Predicted effects of mutations in a minibinder against a MarR family transcriptional regulator

What is the target? It is a MarR family transcriptional regulator from Alphaproteobacteria, and the sequence used here may be only one domain of it. Proteins of this family are bacterial regulators that bind DNA.
Target sequence: MTKVDVHVAEPFSASRRRILDALAQSDAGETVDEFHIVFPDWTTLASVMTPSRLTLLRHLHAHPGSSVADLARGLKRDDTRVQEDVEALTAAGLIDRDDFGLSAAYSEIRASIAL

Where does the binder sit? The site combines a helix, with F12, S15, R16, I19, L20 and L23 along it, and a strand running from E30 to F39. Greasy residues dominate, with charged ones such as R16, R18 and D33 among them. The binder is a 94-residue minibinder whose strand 2 pairs with the target's strand, while its helix 1 lies against the target's helix.
Starting binder sequence: SLELEIRFRPPGAEGEEAAGARPAYFERFRIPSKGDDLSLNIDIFDLDEDIDLDEVEELLEDIKEMLSRRFNTEEFREQMRRAEESFREFRRRR

The predicted pose of the binder on its target:
């Protein structure tokens, strides 16, 4: 199962190390399958990953191939608001769209918050 | 195939929620044990002011060096050129 790691208030040197480490693992013949989202602060995270959007992600993870209309019906939410959430989550990389519909492939969101 | 995607852009859709928000970014690595193809996508739309641009430039140089040892195709050179241009374009506007 694929996971996404969320990092908050991390220095850029941490991202640089992760990227270079992934390339080094590839050079050594190892596989890497990682997805990281880095937010500068908690306020930015909270504005992007709202409770309703997390509920939408969980629902879509269980119902791959849904359309926005399917999501709005299943979540009992307004189509326009669901469309906005889908666009935001797609831009963040958490929703994919293909010929068969929308999907949320990640089964877990892990968070690391620097103090 | 080797997929490396780094996108420095505001998360989510455009809207009033983004007013005053500091930019976020994401990093995605899908690197199988054997790959003859490369999908490199580094797009620098915006960077948080706390991020040191020299460190970003050094990262791009390190990526180019490491990937050049495995990839020597026109596709790689174009993908890397596009990434470098994205950074230079951003830096010019700052």
């Amino acid at each position: 199962m694929t996971k996404v790691d969320v990092h908050v208030a991390e220095p850029f040197s941490a991202s640089r190390r992760r990227i270079l480490d992934a390339l080094a693992q590839s050079d050594a013949g190892e596989t890497v399958d990682e997805f990281h989202i880095v937010f500068p602060d908690w306020t930015t995270l909270a504005s992007v990953m709202t409770p309703s959007r997390l509920t939408l992600l969980r629902h879509l993870h269980a119902h791959p191939g849904s359309s926005v209309a399917d999501l709005a019906r299943g979540l009992k939410r307004d189509d326009t608001r669901v469309q906005e959430d889908v666009e935001a989550l797609t831009a963040a990389g958490l929703i994919d769209r293909d010929d068969f519909g929308l999907s949320a492939a990640y089964s877990e969101i892990r968070a690391s918050i620097a103090l | 195939s080797l997929e490396l995607e780094i996108r420095f852009r505001p998360p989510g859709a455009e809207g009033e929620e983004a007013a005053g928000a500091r930019p976020a970014y994401f990093e995605r690595f899908r690197i199988p044990s054997k790959g003859d193809d490369l999908s490199l996508n580094i797009d620098i739309f915006d960077l948080d002011e706390d991020i040191d641009l020299d460190e970003v430039e050094e990262l791009l140089e390190d990526i180019k060096e490491m990937l050049s040892r495995r990839f020597n195709t026109e596709e790689f050179r174009e993908q890397m050129r596009r990434a470098e241009e994205s950074f230079r374009e951003f830096r010019r506007r700052r």

How far can the answers be trusted? Every structure and every binding effect described here is a computed prediction, and nothing was measured. Each step is compared with the current lead, which at the outset is the starting binder.

If Y25V were made in strand 2, would binding to the target suffer?

Prediction: Yes, binding would suffer, and the current lead stays as it is. Y25 packs against the target's F12, S15 and V38 and hydrogen-bonds to S15. V25 keeps only V38, including the backbone pairing there. Probably the smaller side chain leaves F12 poorly covered.

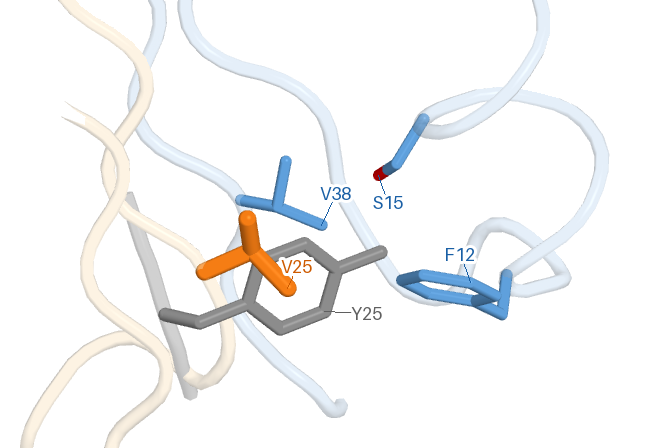
Close-up of Y25V with the target's F12, S15 and V38; the old side chain is gray, the new one orange and the target's residues blue. Dashes in these pictures mark polar contacts in a single prediction; the text follows the consensus of the predictions, so the two can differ.

If you tried Y25K in strand 2 together with E55W and R70F in helix 1, what outcome for binding would you anticipate?

Prediction: A large decline, so none of the three is kept. K25 loses F12 and S15, holding only V38. W55 still packs on F12 and S13 and adds R16, but gives up E55's hydrogen bond to the backbone of S13. F70 loses R70's salt bridge with the target's D27 and its hydrogen bond to S26. The binder also shifts in its pose. Replacing R70's positive charge beside an acidic residue may hurt, but the mutations cannot be judged separately.

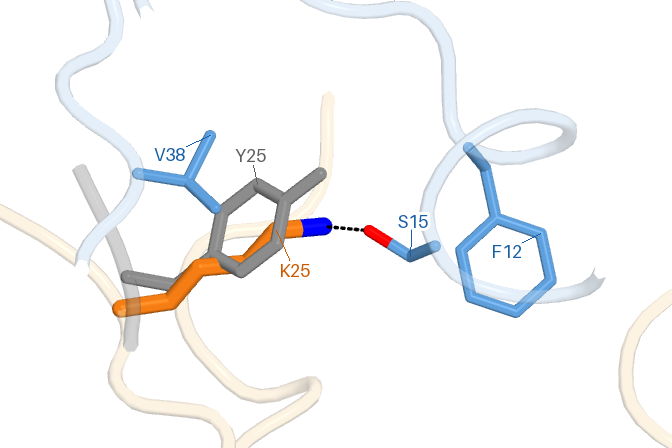
Close-up of Y25K with the target's F12, S15 and V38.

For my report I need a short answer, if you would be so kind: what is the expected effect on binding of F29L in strand 2 with V56A and R70Y in helix 1?

Prediction: Expected to diminish binding greatly; the current lead is unchanged. F29 packs on the target's I19, A22, V32, E34 and H36, V56 packs on F12, and R70 pairs with D27. With all three replaced, the model cannot place the binder reliably, so new contacts cannot explain the result. The smaller side chains at 29 and 56 may cover less greasy surface.

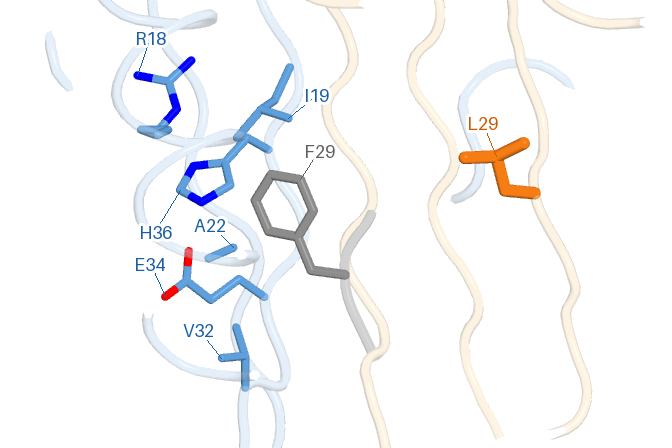
Close-up of F29L, the variant laid onto the earlier design's pose, with the target's R18, I19, A22, V32, E34 and H36.

If L4S in strand 1 were combined with A24I and F29L in strand 2, would binding to the target suffer?

Prediction: Yes, binding would suffer, and the current lead stands. L4 only grazes the target's L23, A24 packs on F39, and F29 covers the greasy stretch around I19 and V32. After the mutations the binder shifts, and none of the three new side chains holds a lasting contact. I42 and I44 do reach I19 and F12, but F8 leaves F12. The likely cost is lost greasy contact, though no single mutation can be blamed.

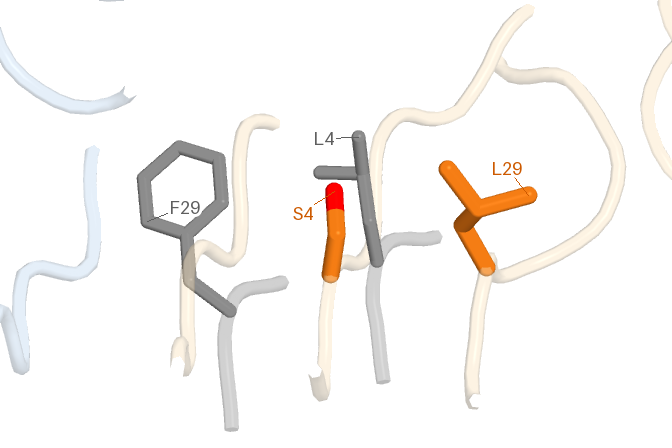
Close-up of F29L and L4S, the old binder laid onto the new pose; no target residue is close enough to be drawn.

If you tried R22K in the loop before strand 2, what outcome for binding would you anticipate?

Prediction: Essentially no change, so R22 remains in the current lead. Both side chains pack on the target's P40 and form a salt bridge with D41. Lysine presumably serves because it keeps the positive charge.

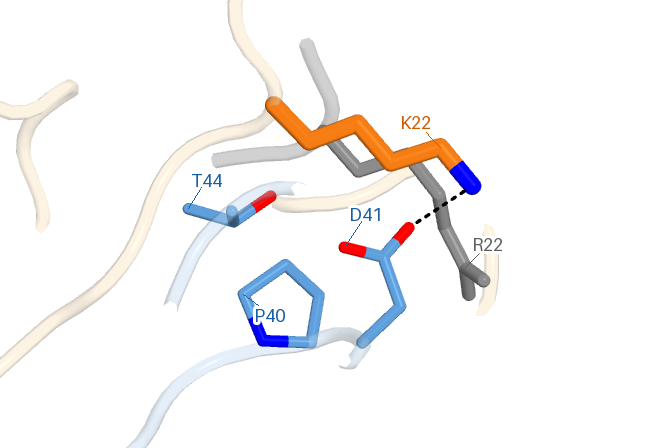
Close-up of R22K with the target's P40, D41 and T44.

For my report, a short answer please: what is the expected effect of E27Y, in the middle of strand 2, on binding?

Prediction: Expected to enhance binding, so E27Y is carried forward in the current lead. E27 forms a salt bridge with the target's R18, hydrogen-bonds to S15 and packs on S15, I19 and H36. Y27 gives up the salt bridge but hydrogen-bonds to E10 and R18, and it packs on R18 as well as the earlier three. The backbone pairing with H36 survives. The larger aromatic side chain probably suits this mixed greasy and polar patch. Nearby, P23 now packs on I37, F39 and A92, while R22 loses P40 and D41.

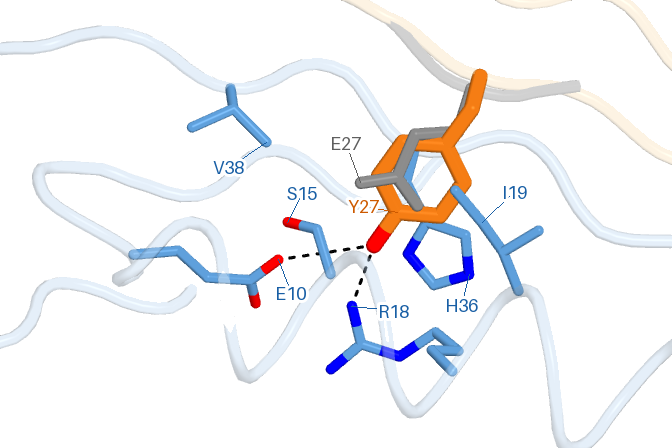
Close-up of E27Y with the target's E10, S15, R18, I19, H36 and V38.

If P23G were made in the loop leading into strand 2, would binding to the target suffer?

Prediction: Yes, binding would suffer, and P23 stays. P23 packs on the target's I37, F39 and A92, whereas G23 merely brushes V38 and P40. A24 also loses its backbone pairing with V38. Glycine has no side chain to cover the greasy patch, which is the likely reason.

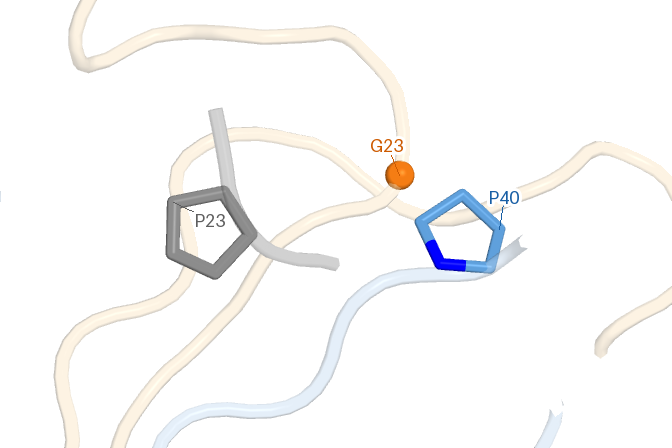
Close-up of P23G, the old binder laid onto the new pose, with the target's P40.

If you tried A13D, G15P and R22E together, all in the loop before strand 2, what outcome for binding would you anticipate?

Prediction: A decline; the current lead keeps A13, G15 and R22. A13 packs on the target's E87, and D13 loses that contact. Position 15 has no steady contact before or after. R22 lightly touches F39, T44 and V48, while E22 touches only T44. F8 also leaves F12. An acidic side chain near E87 is probably unwelcome, since like charges repel, but the three effects are not separated.

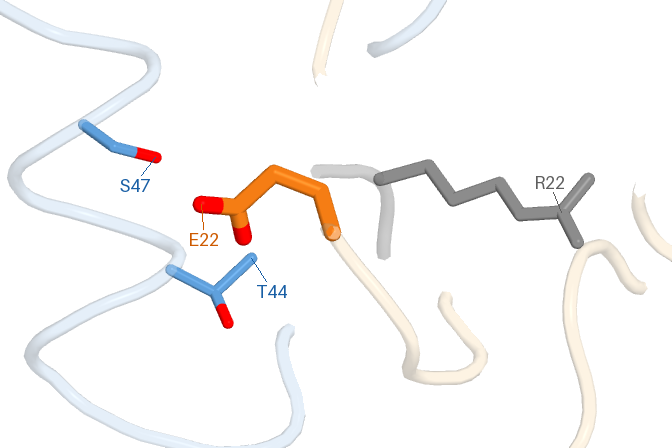
Close-up of R22E, the old binder laid onto the new pose, with the target's T44 and S47.

May I have a short answer for my report: what is the expected effect of P23E, in that same loop, on binding?

Prediction: Expected to diminish binding, so P23 is retained. The proline's packing on the target's I37, F39 and A92 gives way to faint touches on P40 and T44. A24's backbone pairing with V38 goes too, as does R28's hydrogen bond to the backbone of G93. A charged side chain is likely a poor replacement on a greasy patch.

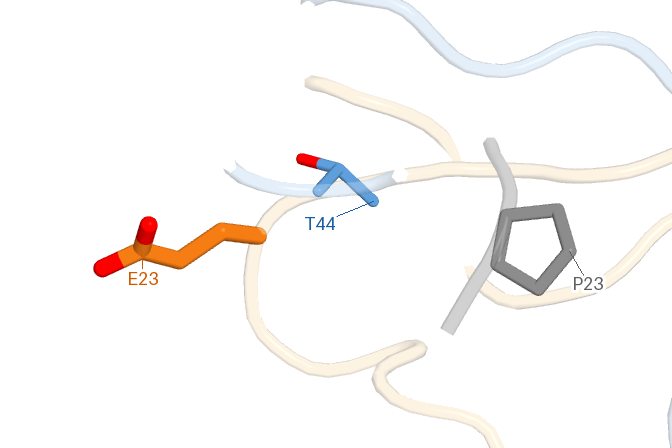
Close-up of P23E, the old binder laid onto the new pose, with the target's T44.

If F26K, F29Y and P32I were made together in strand 2, would binding to the target suffer?

Prediction: No, binding would actually improve, and all three join E27Y in the current lead. K26 still packs on the target's F35, I37 and A92 and adds a hydrogen bond to the backbone of A91. Y29 keeps F29's packing, adds H36 and gains a hydrogen bond to E34. I32 only skims E30 and T31, where P32 packed on T31. The added polar links, made without giving up much greasy contact, may explain the gain, but credit cannot be divided among the three.

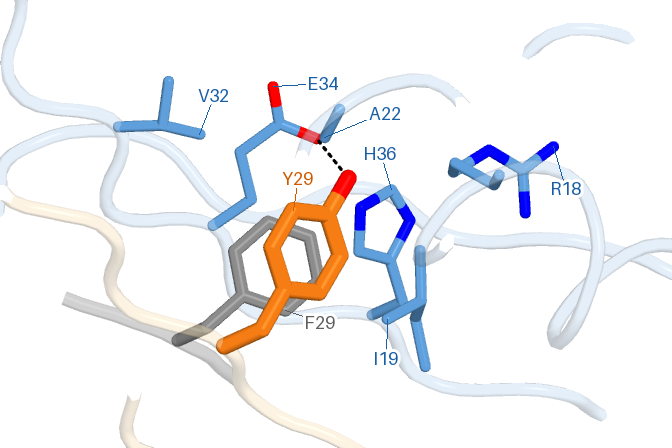
Close-up of F29Y with the target's R18, I19, A22, V32, E34 and H36.

If you tried Y27L and R28Q in strand 2 with D62E in helix 1, what outcome for binding would you anticipate?

Prediction: A decline, leaving the current lead intact. Y27 hydrogen-bonds to the target's E10, S15 and R18 and packs on S15, I19 and H36; L27 packs on F12 and V38 instead. Q28 keeps F35 but loses R28's salt bridge with D33. E62 preserves D62's salt bridge with R16 and its packing on L20. Leucine cannot replace the tyrosine's side-chain hydrogen bonds, a plausible cause within this mixed step.

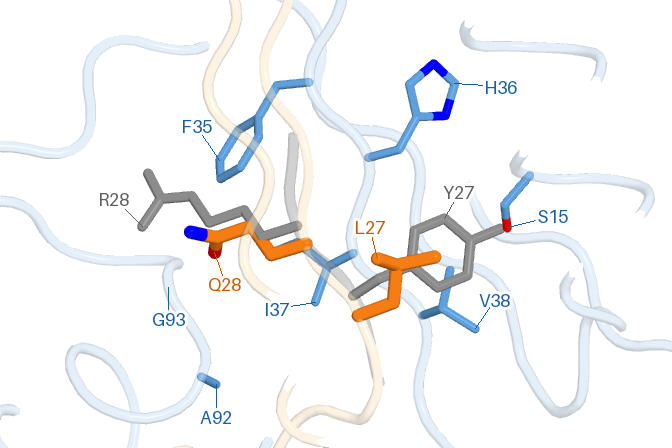
Close-up of Y27L and R28Q, the old binder laid onto the new pose, with the target's S15, F35, H36, I37, V38, A92 and G93.

A short answer for my report, if you would: what is the expected effect on binding of P23V in the loop with R28Y and I31N in strand 2?

Prediction: Expected to diminish binding greatly; none of these mutations is kept. P23 packs on the target's I37 and F39, but V23 only grazes A91. Y28 keeps F35 and adds I37, losing the salt bridge with D33. I31 packs on A22 and L23, while N31 packs on V32 instead. A polar side chain probably fits poorly where I31 meets greasy residues, though the step does not isolate it.

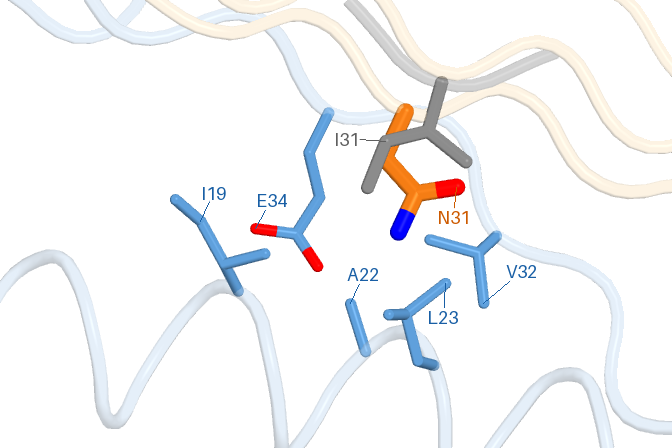
Close-up of I31N, the old binder laid onto the new pose, with the target's I19, A22, L23, V32 and E34.

If R28Q in strand 2 were joined by E55K and L67F in helix 1, would binding to the target suffer?

Prediction: Yes, binding would suffer, so the current lead does not change. Q28 packs on the target's F35 and I37 but loses the salt bridge with D33. K55 still packs on F12 without E55's hydrogen bond to the backbone of S13. F67 packs firmly on L23, which L67 only touches. The lost polar links may outweigh that extra greasy contact, but the shares are unknown.

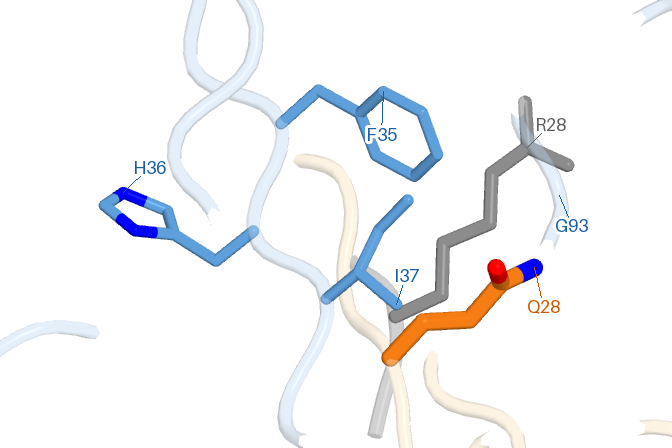
Close-up of R28Q, the old binder laid onto the new pose, with the target's F35, H36, I37 and G93.

If you tried L38G in strand 3, what outcome for binding would you anticipate?

Prediction: A decline, and L38 stays. L38 lightly touches the target's L23 and S26; G38 has no steady contact. S33 also stops packing on S26, although I42 now packs on L23. Losing a greasy side chain near L23 is the likely cost, even though its direct contact was small.

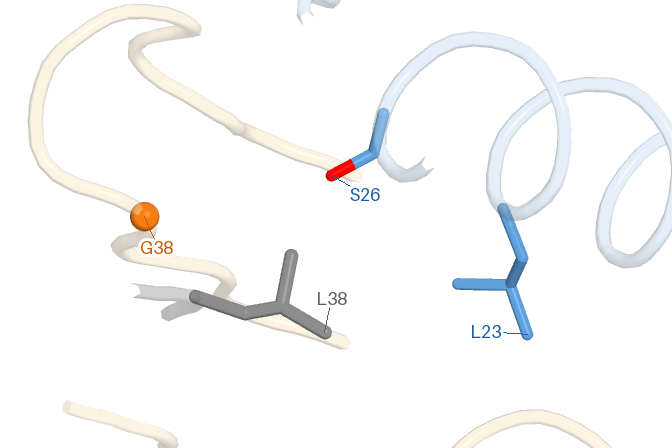
Close-up of L38G with the target's L23 and S26.

In brief, for my report: what is the expected effect of R28L, in strand 2, on binding?

Prediction: Expected to have no real effect, so R28 is left in the current lead. R28 forms a salt bridge with the target's D33 and packs on F35; L28 packs on I37 instead. Elsewhere, R30 gains a salt bridge with D96 and L47 packs on P40. Greasy contact may make up for the lost charge pairing.

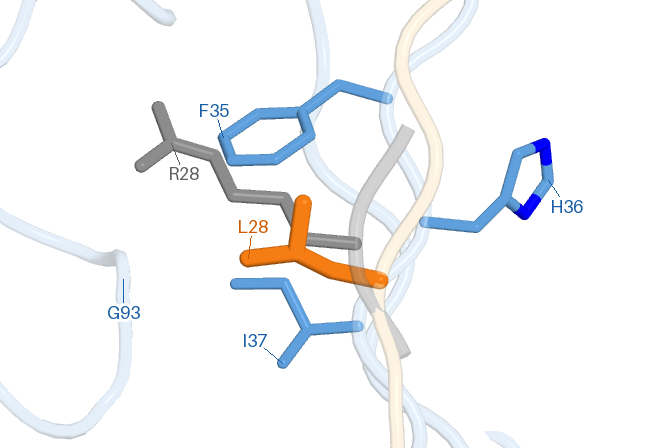
Close-up of R28L, the old binder laid onto the new pose, with the target's F35, H36, I37 and G93.

If Y25F were made in strand 2, would binding to the target suffer?

Prediction: No, it would hold about steady, and the current lead keeps Y25. F25 loses the hydrogen bonds to S15 and to the backbone of E10, yet it still packs on the target's F12, S15 and V38. The aromatic ring therefore seems to matter more here than the hydroxyl.

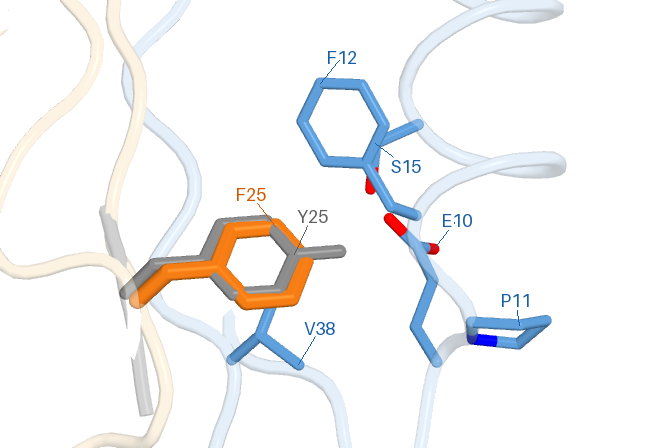
Close-up of Y25F with the target's E10, P11, F12, S15 and V38.

If you tried L38M in strand 3 with V56S and D62W in helix 1, what outcome for binding would you anticipate?

Prediction: A decline, with no mutation carried forward. M38 packs more firmly on the target's L23. S56, however, only brushes F12, on which V56 packs, and I51 leaves F12 as well. W62 keeps L20 but loses D62's salt bridge with R16, although E55 picks one up. Weaker greasy cover of F12 is a reasonable suspect, not a proven one.

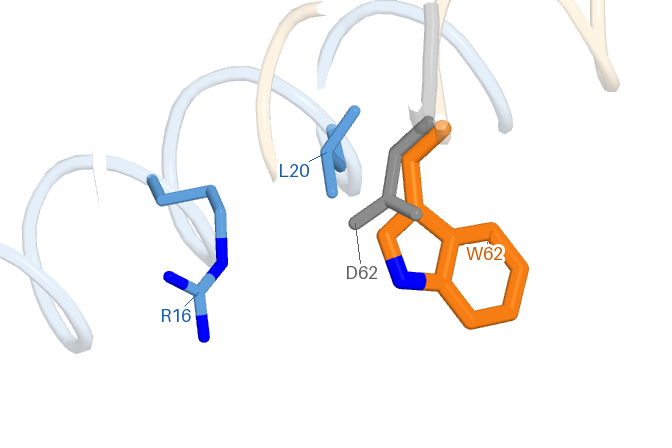
Close-up of D62W with the target's R16 and L20.

One more short answer for my report, please: what is the expected effect on binding of I32M in strand 2 with V56F and D62L in helix 1?

Prediction: Expected to diminish binding, so the current lead is kept. M32 skims the target's E30 and T31 just as I32 does, and F56 packs on F12 as V56 does. L62 holds L20 but loses the salt bridge with R16, which E55 takes up instead. I51 leaves F12, and Y29 leaves H36. Removing the negative charge of D62 beside R16 may contribute, but the step does not single it out.

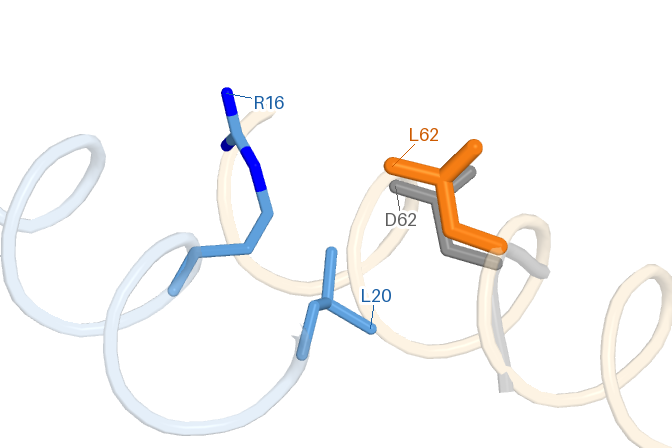
Close-up of D62L with the target's R16 and L20.

Which design comes out best? It is the starting binder with E27Y, F26K, F29Y and P32I, and its binding is predicted to be far better than the start's.
Best design sequence: SLELEIRFRPPGAEGEEAAGARPAYKYRYRIISKGDDLSLNIDIFDLDEDIDLDEVEELLEDIKEMLSRRFNTEEFREQMRRAEESFREFRRRR

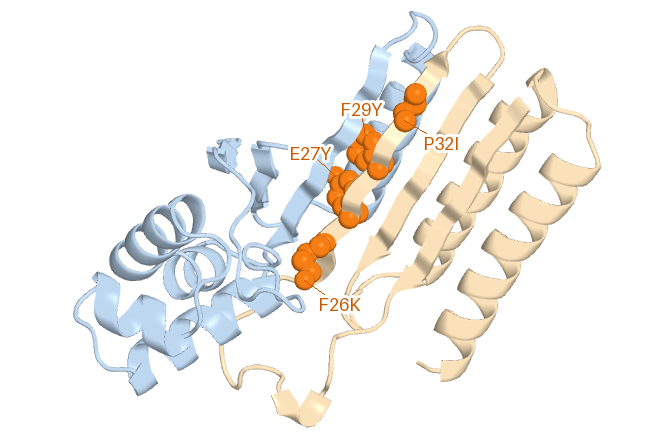
The whole final complex, with the target pale blue, the binder pale orange and the side chains that differ from the start shown as orange spheres.

What does this target want from a binder? The predictions favor a strand 2 that pairs with the target's strand and carries aromatic side chains toward its helix. Position 25 wants an aromatic ring: phenylalanine does about as well as tyrosine, while valine does worse. Position 27 favors tyrosine over glutamate. Tyrosine at 29 and lysine at 26 belong to an improved design, but they arrived together with I32, so their separate worth is unknown.

What else carries the interface? P23 covers a greasy patch, and glycine or glutamate there is predicted to weaken binding. L38 is worth keeping over glycine. I31, V56 and L59 add greasy contact with the target's A22, L23, F12 and I19. D62 pairs with R16, and every step that changed it declined, though always alongside other mutations.

What should be avoided? The predictions speak against shrinking the side chain at 25 or removing the one at 23 or 38, and against putting a charge at 23. Polar replacements at 31 and 56 appear only in declining mixtures, so they call for caution rather than a firm rule. Positions 22 and 28 are more forgiving: R22K in the starting binder and R28L in the later lead each leave predicted binding about the same.